Interviewer: The target is the threonine/serine exporter-like N-terminal domain-containing protein from Planktothrix, possibly just one domain of it: MTPTVLPEIDQKFHLVLLTARLLLQNSAATERVHRVTHQLADSLGIEARLLVSYEAITLTTKIHNQFYSRISIPIPVMKINMMVITQVMRLVDDIQQGHKTLEQLTDELELINYH

The starting design is a 64-residue minibinder: MELIVLGFTVRFSRDGDYVYVNIKGPDGTEWELVADADNVDIVKRNLRKLIKHVRKWAEEEEDD

Backbone model:
Amino acid sequence: MTPTVLPEIDQKFHLVLLTARLLLQNSAATERVHRVTHQLADSLGIEARLLVSYEAITLTTKIHNQFYSRISIPIPVMKINMMVITQVMRLVDDIQQGHKTLEQLTDELELINYH
Amino acid sequence: MELIVLGFTVRFSRDGDYVYVNIKGPDGTEWELVADADNVDIVKRNLRKLIKHVRKWAEEEEDD
């Protein structure tokens, strides 16, 4: 039996986790990954905390006094693009300032993810 | 499969390509972790760290 997460919260959870993965994949410092991840989660109105370990990342959210986590496999070492870090940070800033919608966040993060 | 880790009861169940890990604390704290089934060993290796992480969060909450 598996608890059900509301669809809109699941979307926001996905976007926060994707943000963390994009930053880590492109060699952002762990402190920056934590800070930007929390900035985005706060801007989207969800409670989320990221745990970064050697082999995995785990995002945990709290909903109605219950906790839900998703663990992700090790981030593959691939071609590093430092511009991705800048693009993601600017996008998160725009969301925080109310200059972009959730749909724009989704579209732009997926565009960055695929180049 | 059921484990006791740091006083928490941990149950694993598999549903297709996913493993669901239900974790219950002695204080009634419950949470669920979802992972790809291929990553179960990674989950087991990180389980103590995850429990400490969530326990710390639960202890910081005003209503806990």
């Amino acid at each position: 039996m598996t608890p059900t997460v509301l669809p809109e919260i699941d979307q926001k959870f996905h976007l926060v986790l994707l943000t963390a993965r994009l930053l880590l994949q492109n060699s952002a410092a762990t402190e920056r990954v934590h800070r930007v991840t929390h900035q985005l989660a706060d801007s989207l109105g969800i409670e989320a905390r990221l745990l970064v370990s050697y082999e995995a990342i785990t995002l945990t959210t709290k909903i109605h006094n219950q906790f839900y986590s998703r663990i992700s496999i090790p981030i593959p070492v691939m071609k590093i693009n430092m511009m991705v870090i800048t693009q993601v940070m600017r996008l998160v800033d725009d969301i925080q300032q109310g200059h972009k919608t959730l749909e724009q966040l989704t579209d732009e993060l997926e565009l960055i993810n695929y180049h | 499969m059921e484990l006791i880790v740091l006083g928490f009861t941990v149950r694993f169940s598999r549903d297709g390509d996913y493993v669901y890990v239900n974790i219950k604390g002695p204080d009634g704290t419950e949470w669920e972790l979802v992972a790809d089934a291929d990553n179960v060993d990674i989950v087991k290796r990180n389980l103590r760290k995850l429990i400490k992480h969530v326990r710390k969060w639960a202890e910081e909450e005003e209503d806990d």

Where do they meet?

Designer: The binder's fourth strand pairs with the target strand running from F67 to I71, and its helix lies across the neighbouring sheet. However plausible, all the structures and binding effects here are computed, not measured.

Interviewer: The first mutant changes the binder's E to I at position 30, L to R at 50, W to K at 57 and E to L at 61. E30 pairs with target F67's backbone, L50 touches target L51 and T58, W57 covers a patch including target R49, K62 and F67, and E61 forms a salt bridge with target K62. Does binding drop?

Designer: Yes, predicted binding drops sharply, and no reliable bound arrangement emerges. Replacing a broad aromatic ring with a positive charge beside positive target residues is a plausible cause, but these substitutions cannot be separated.

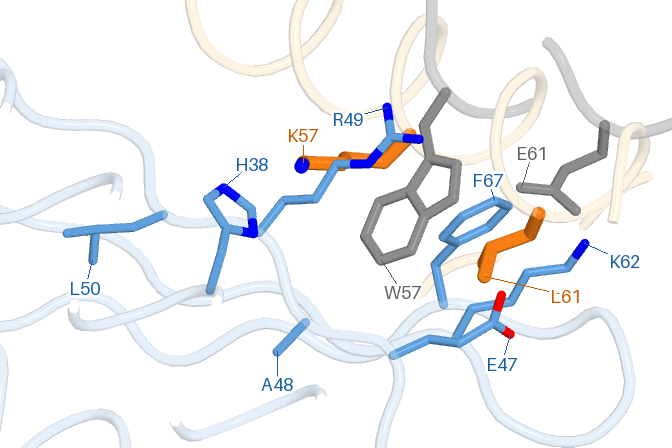
W to K at 57 and E to L at 61, overlaid on the earlier pose near target R49, K62 and F67, with old side chains gray, new ones orange and target residues blue. In every panel, a dashed line is a polar contact in that particular model; the text follows the consensus of the predictions, so the two can differ.

Interviewer: Next come Y to F at position 20, V to I at 34, I to V at 42 and L to H at 50. Y20 touches target T2, V34 pairs with target S69 and I71, I42 meets target E55, and L50 meets target L51 and T58. Does this favour binding?

Designer: It favours predicted binding and becomes the baseline. I34 keeps the backbone pairing and V42 additionally reaches target I73, while F20 and H50 only graze the target. No single substitution can take the credit.

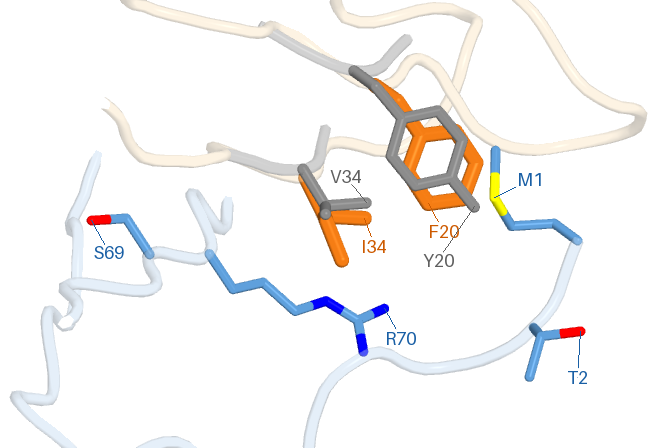
V to I at 34 and Y to F at 20, with target M1, T2, S69 and R70.

Interviewer: Binder E30 now hydrogen-bonds through its backbone to target Q66. Does E to K at position 30 make a stronger partner?

Designer: No, a predicted equivalent, so the baseline stays. K30 rests against target Q66 and pairs with target F67. Backbone bonding probably explains the indifference to charge.

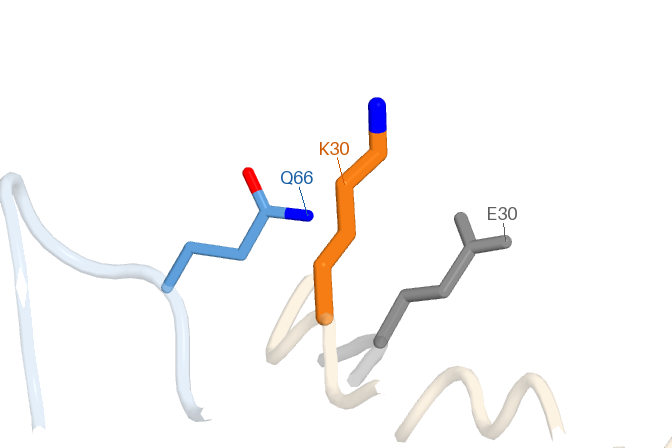
E to K at 30, beside target Q66.

Interviewer: Binder T29 has no lasting target contact. How does T to V at position 29 affect recognition?

Designer: Modelled recognition looks essentially the same. Valine makes no lasting contact either, and we keep threonine.

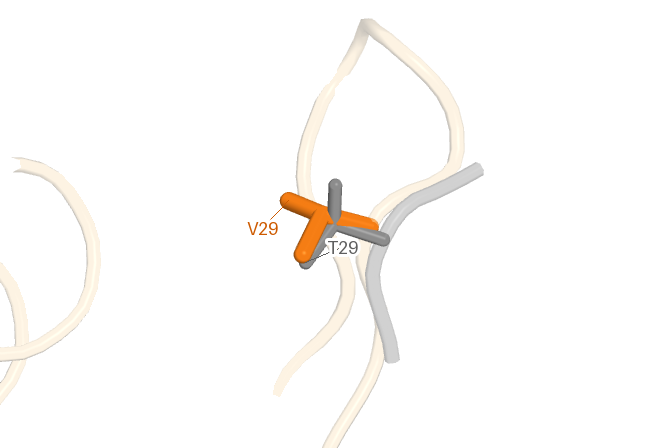
T to V at 29, with no target residue close enough to draw.

Interviewer: Binder V54, in the helix, sits against target F67. Is V to Y at position 54 enhancing, neutral or detrimental?

Designer: Strongly detrimental to predicted affinity. Tyrosine still touches target F67, but binder N46 loses its hydrogen bond to target S53. The bulky ring may disturb how the helix sits.

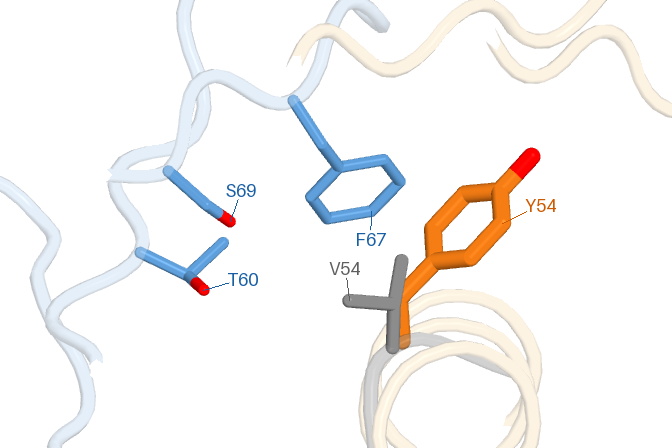
V to Y at 54, with target T60, F67 and S69.

Interviewer: Consider Y to V at position 18, L to K at 33, I to L at 34 and V to L at 54. Y18 has no stable contact, L33 lies against target S69, R70 and I71, I34 pairs with that strand, and V54 touches target F67. Is this harmful?

Designer: Yes, very harmful in the prediction. L54 reaches target T60, but K33 and L34 only brush target S69, and position 34 loses its backbone bonds. A charge in a hydrophobic contact may loosen the pairing, though the other substitutions could contribute.

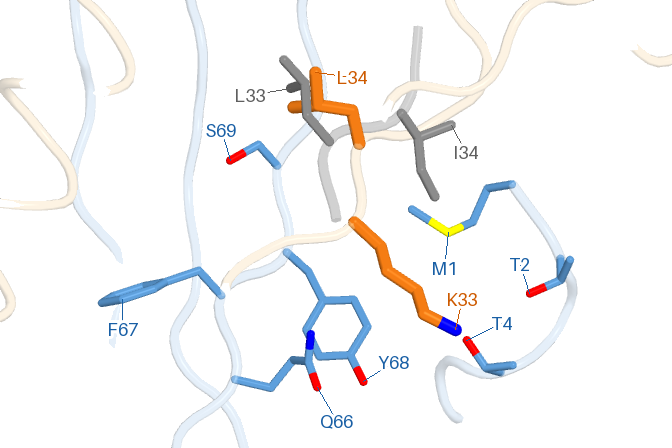
L to K at 33 and I to L at 34, with the old binder overlaid on the new pose near target Q66 to S69.

Interviewer: Binder W31 leans on target F67. With W to N at position 31, does binding drop?

Designer: No, predicted binding climbs, and this becomes the baseline. N31 still touches target F67 and hydrogen-bonds to its backbone and to target S69. Binder E30 and E32 also regain backbone pairing with F67. A small amide seems to suit this strand edge, satisfying polar groups while letting the backbones meet.

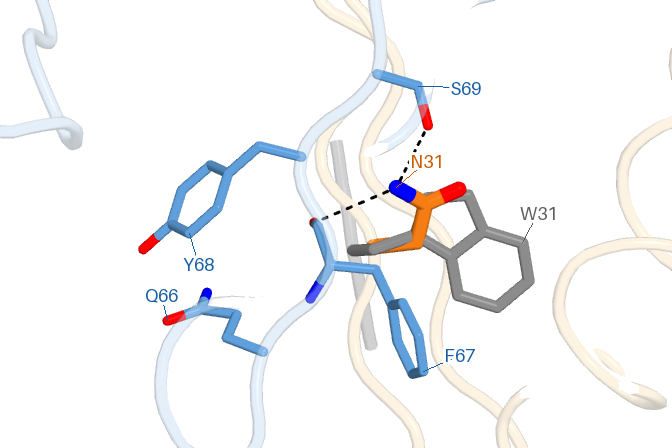
W to N at 31, beside target Q66, F67, Y68 and S69.

Interviewer: Binder N39, in a loop, touches target I73. Does N to I at position 39 favour binding?

Designer: It disfavours predicted binding. I39 reaches target I71 as well as I73, but binder V43 loses I71, and contacts with target R49 and K62 disappear farther along. Isoleucine may displace its neighbour and shift the helix.

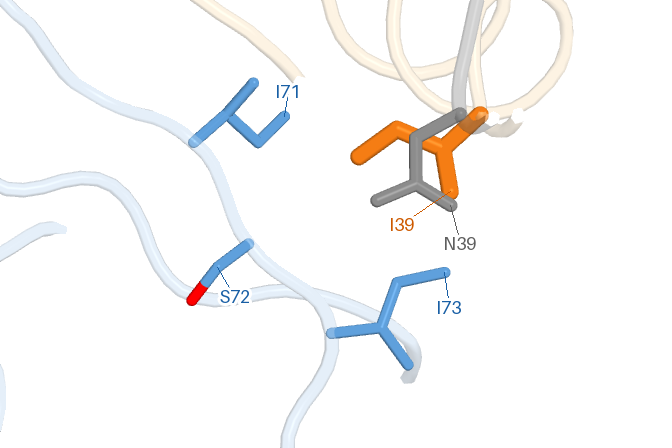
N to I at 39, with target I71, S72 and I73.

Interviewer: Binder K49 rests on target L51. Does K to A at position 49 give a stronger partner?

Designer: No, the predictions make it an equivalent one. Alanine hardly reaches target L51, suggesting that this contact contributes little. Lysine stays.

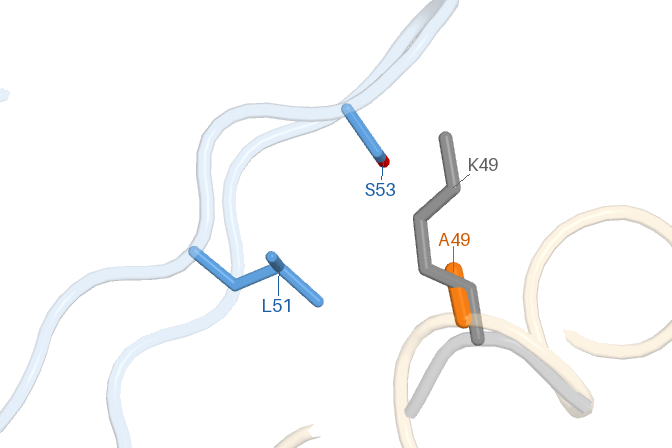
K to A at 49, near target L51 and S53.

Interviewer: In this baseline, binder E30 pairs with target F67. What does E to K at position 30 do to recognition now?

Designer: Predicted recognition is essentially unchanged. Lysine again touches target Q66 and preserves the backbone pairing. We keep glutamate.

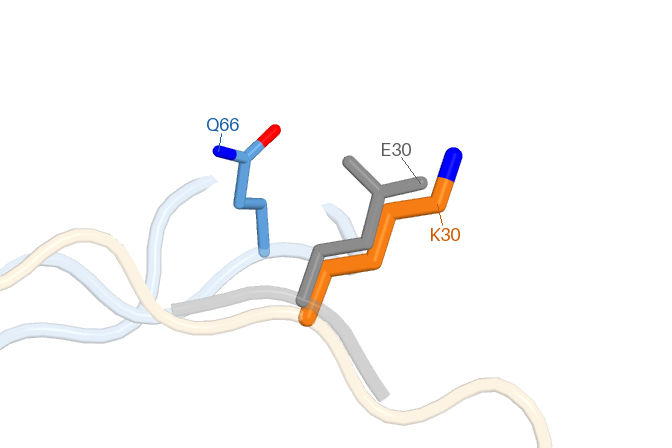
E to K at 30, next to target Q66.

Interviewer: Combine that substitution with E to Q at position 32, D to S at 38 and E to V at 61. E32 pairs with target F67 and S69, D38 has no regular contact, and E61 bridges to target K62 while close to the like-charged target E47. How would you classify this mutant?

Designer: Neutral for predicted affinity, so it is not kept. The backbone pairing survives, and V61 still touches target K62. Losing attraction and repulsion together at 61 may balance out.

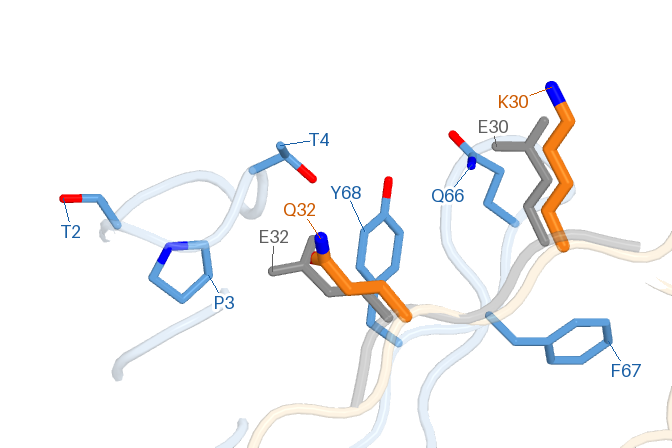
E to Q at 32 and E to K at 30, with target residues including Q66, F67 and Y68.

Interviewer: Binder D15, on the second strand, makes no sustained target contact. Is D to R at position 15 harmful?

Designer: No, it is expected to be neutral. Arginine finds no lasting partner either, and the baseline stands.

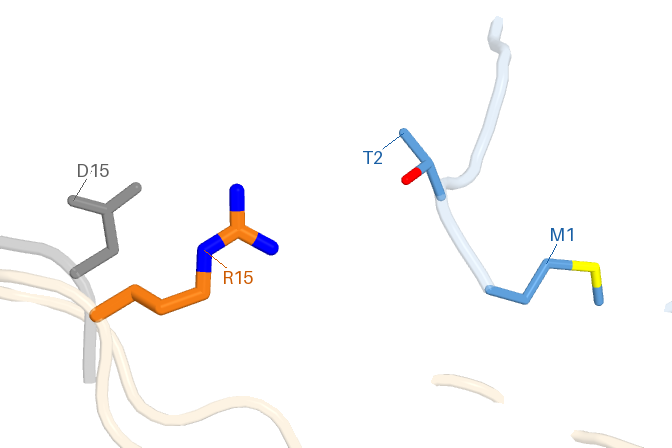
D to R at 15, with target M1 and T2.

Interviewer: Return to binder V54, against target F67. With V to F at position 54, does binding drop?

Designer: Yes, predicted binding drops. F54 still touches target F67, and the contacts show no obvious cause. Since phenylalanine lacks tyrosine's hydroxyl, ring bulk is the likelier shared problem.

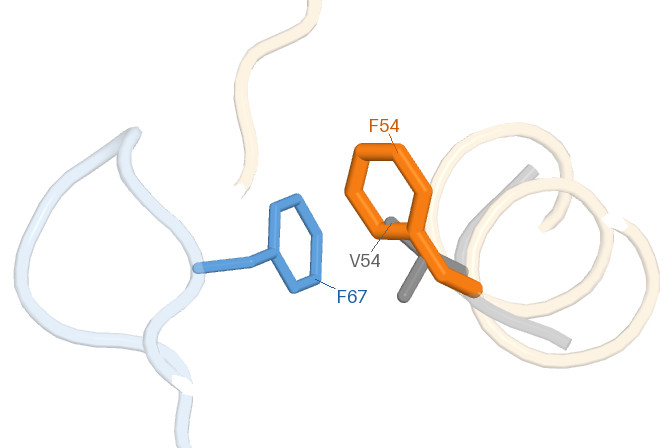
V to F at 54, against target F67.

Interviewer: Now take Y to I at position 18, H to Y at 50, A to Q at 58 and E to D at 61. Y18 grazes target R70, H50 lightly meets target L51, T58, T60 and S69, A58 touches target F67, and E61 bridges to target K62. Is this favourable?

Designer: It strongly disfavours predicted binding. Y50 hydrogen-bonds to target S69, while binder N31 loses its bonds to S69 and F67, and binder E30 loses its pairing. Tyrosine may compete for the serine, or Q58 may crowd target F67; neither is isolated.

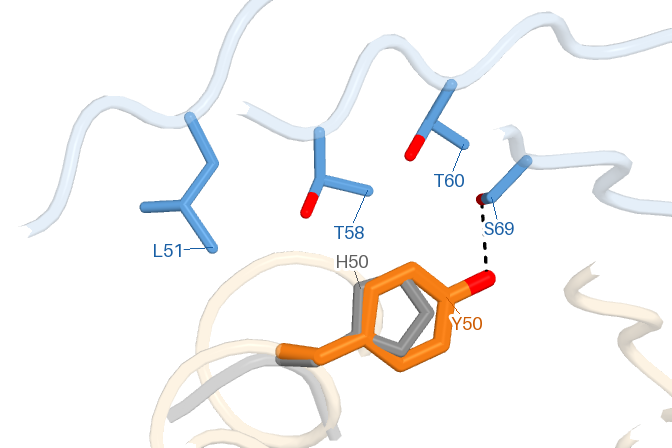
H to Y at 50, with target L51, T58, T60 and S69.

Interviewer: What about R to P at position 45, V to I at 54, E to I at 60 and E to D at 61? R45, E60 and E61 form salt bridges with target E55, R49 and K62 respectively, and V54 touches target F67. Is this a stronger partner?

Designer: No, a computed equivalent, and the baseline stays. The bridges from 45 and 60 vanish, while D61 keeps its own, I54 adds target T60, and binder W57 hydrogen-bonds to target E47. The lost bridges may matter little, or the gains may offset them.

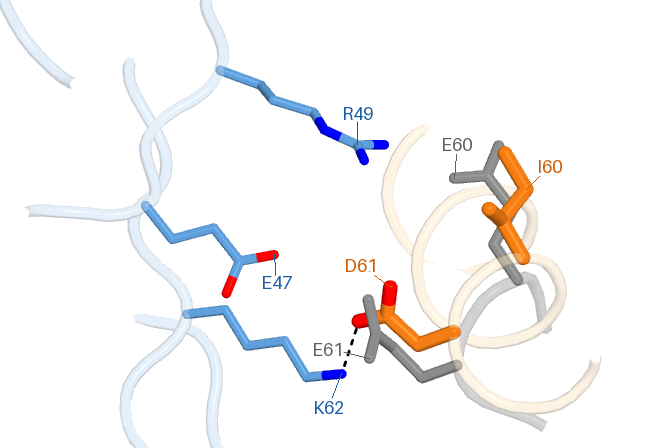
E to D at 61 and E to I at 60, near target E47, R49 and K62.

Interviewer: Binder V19, on the third strand, has no persistent target contact. How does V to L at position 19 affect recognition?

Designer: Modelled recognition looks much the same. Leucine also stays off the target, and valine is retained.

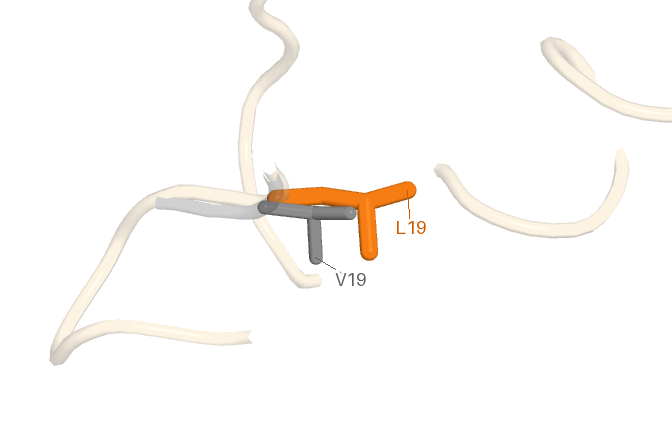
V to L at 19, with no target residue near enough to show.

Interviewer: Classify V to M at position 42, R to S at 45, V to F at 54 and E to V at 60. V42 touches target E55 and I73, V54 touches target F67, and R45 and E60 bridge to target E55 and R49.

Designer: Strongly detrimental to predicted affinity. M42 reaches target A56, I71 and I73, but both bridges go. F54 is unfavourable alone, so it probably contributes, and the others may deepen the loss.

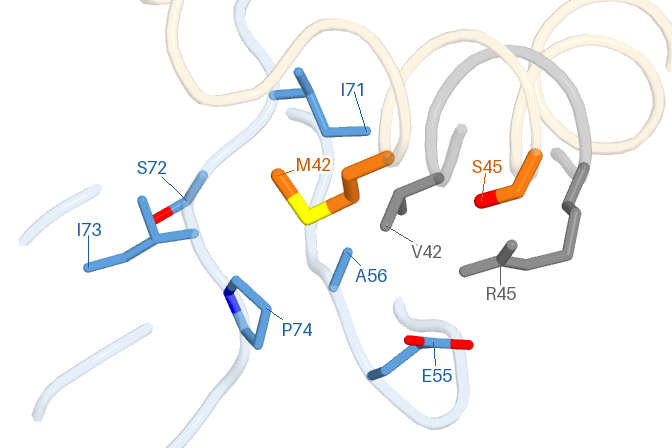
V to M at 42 and R to S at 45, with target residues including E55, A56, I71 and I73.

Interviewer: Binder T29 touches target F67 in this baseline. Is T to V at position 29 harmful here?

Designer: No, it is predicted to be neutral. The similarly shaped valine keeps that contact, so the hydroxyl seems unimportant. The baseline stays.

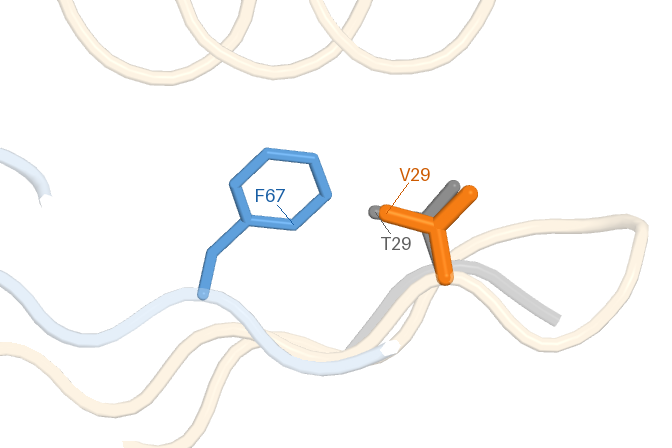
T to V at 29, beside target F67.

Interviewer: Which design is best overall?

Designer: The one carrying F20, N31, I34, V42 and H50, predicted to bind far better than the start: MELIVLGFTVRFSRDGDYVFVNIKGPDGTENELIADADNVDVVKRNLRKHIKHVRKWAEEEEDD

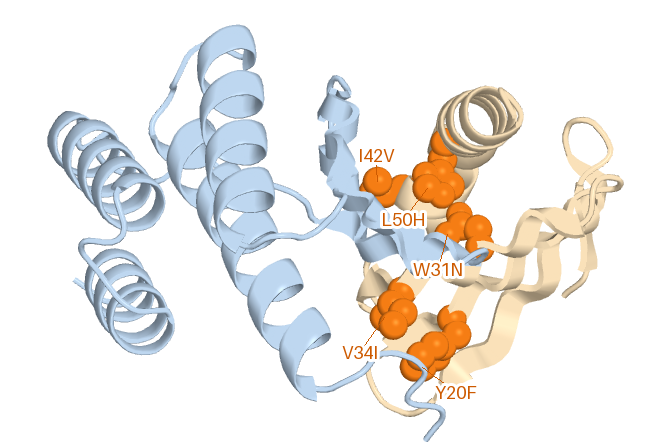
The final complex, with the target pale blue, the binder pale orange and side chains that differ from the start as orange spheres.

Interviewer: What does this target want from a binder?

Designer: The predictions favour backbone pairing from binder positions 30, 32 and 34 to target F67, S69 and I71. They favour a small polar asparagine at 31, the only isolated improvement, and hydrophobic residues at 33 and 34. In the helix, W57 covers the broadest patch, N46 hydrogen-bonds to target S53 and E55, and V42 and V43 meet target I73 and I71, though none is tested alone. Position 54 suits a compact aliphatic side chain against target F67.

Binder positions 15, 19, 29, 30 and 49 tolerate the substitutions tried, and the salt bridges from 45, 60 and 61 appear negotiable. The predictions argue against aromatic rings at 54 and isoleucine at 39 and, less certainly, against lysine at 33 or 57 and arginine or tyrosine at 50.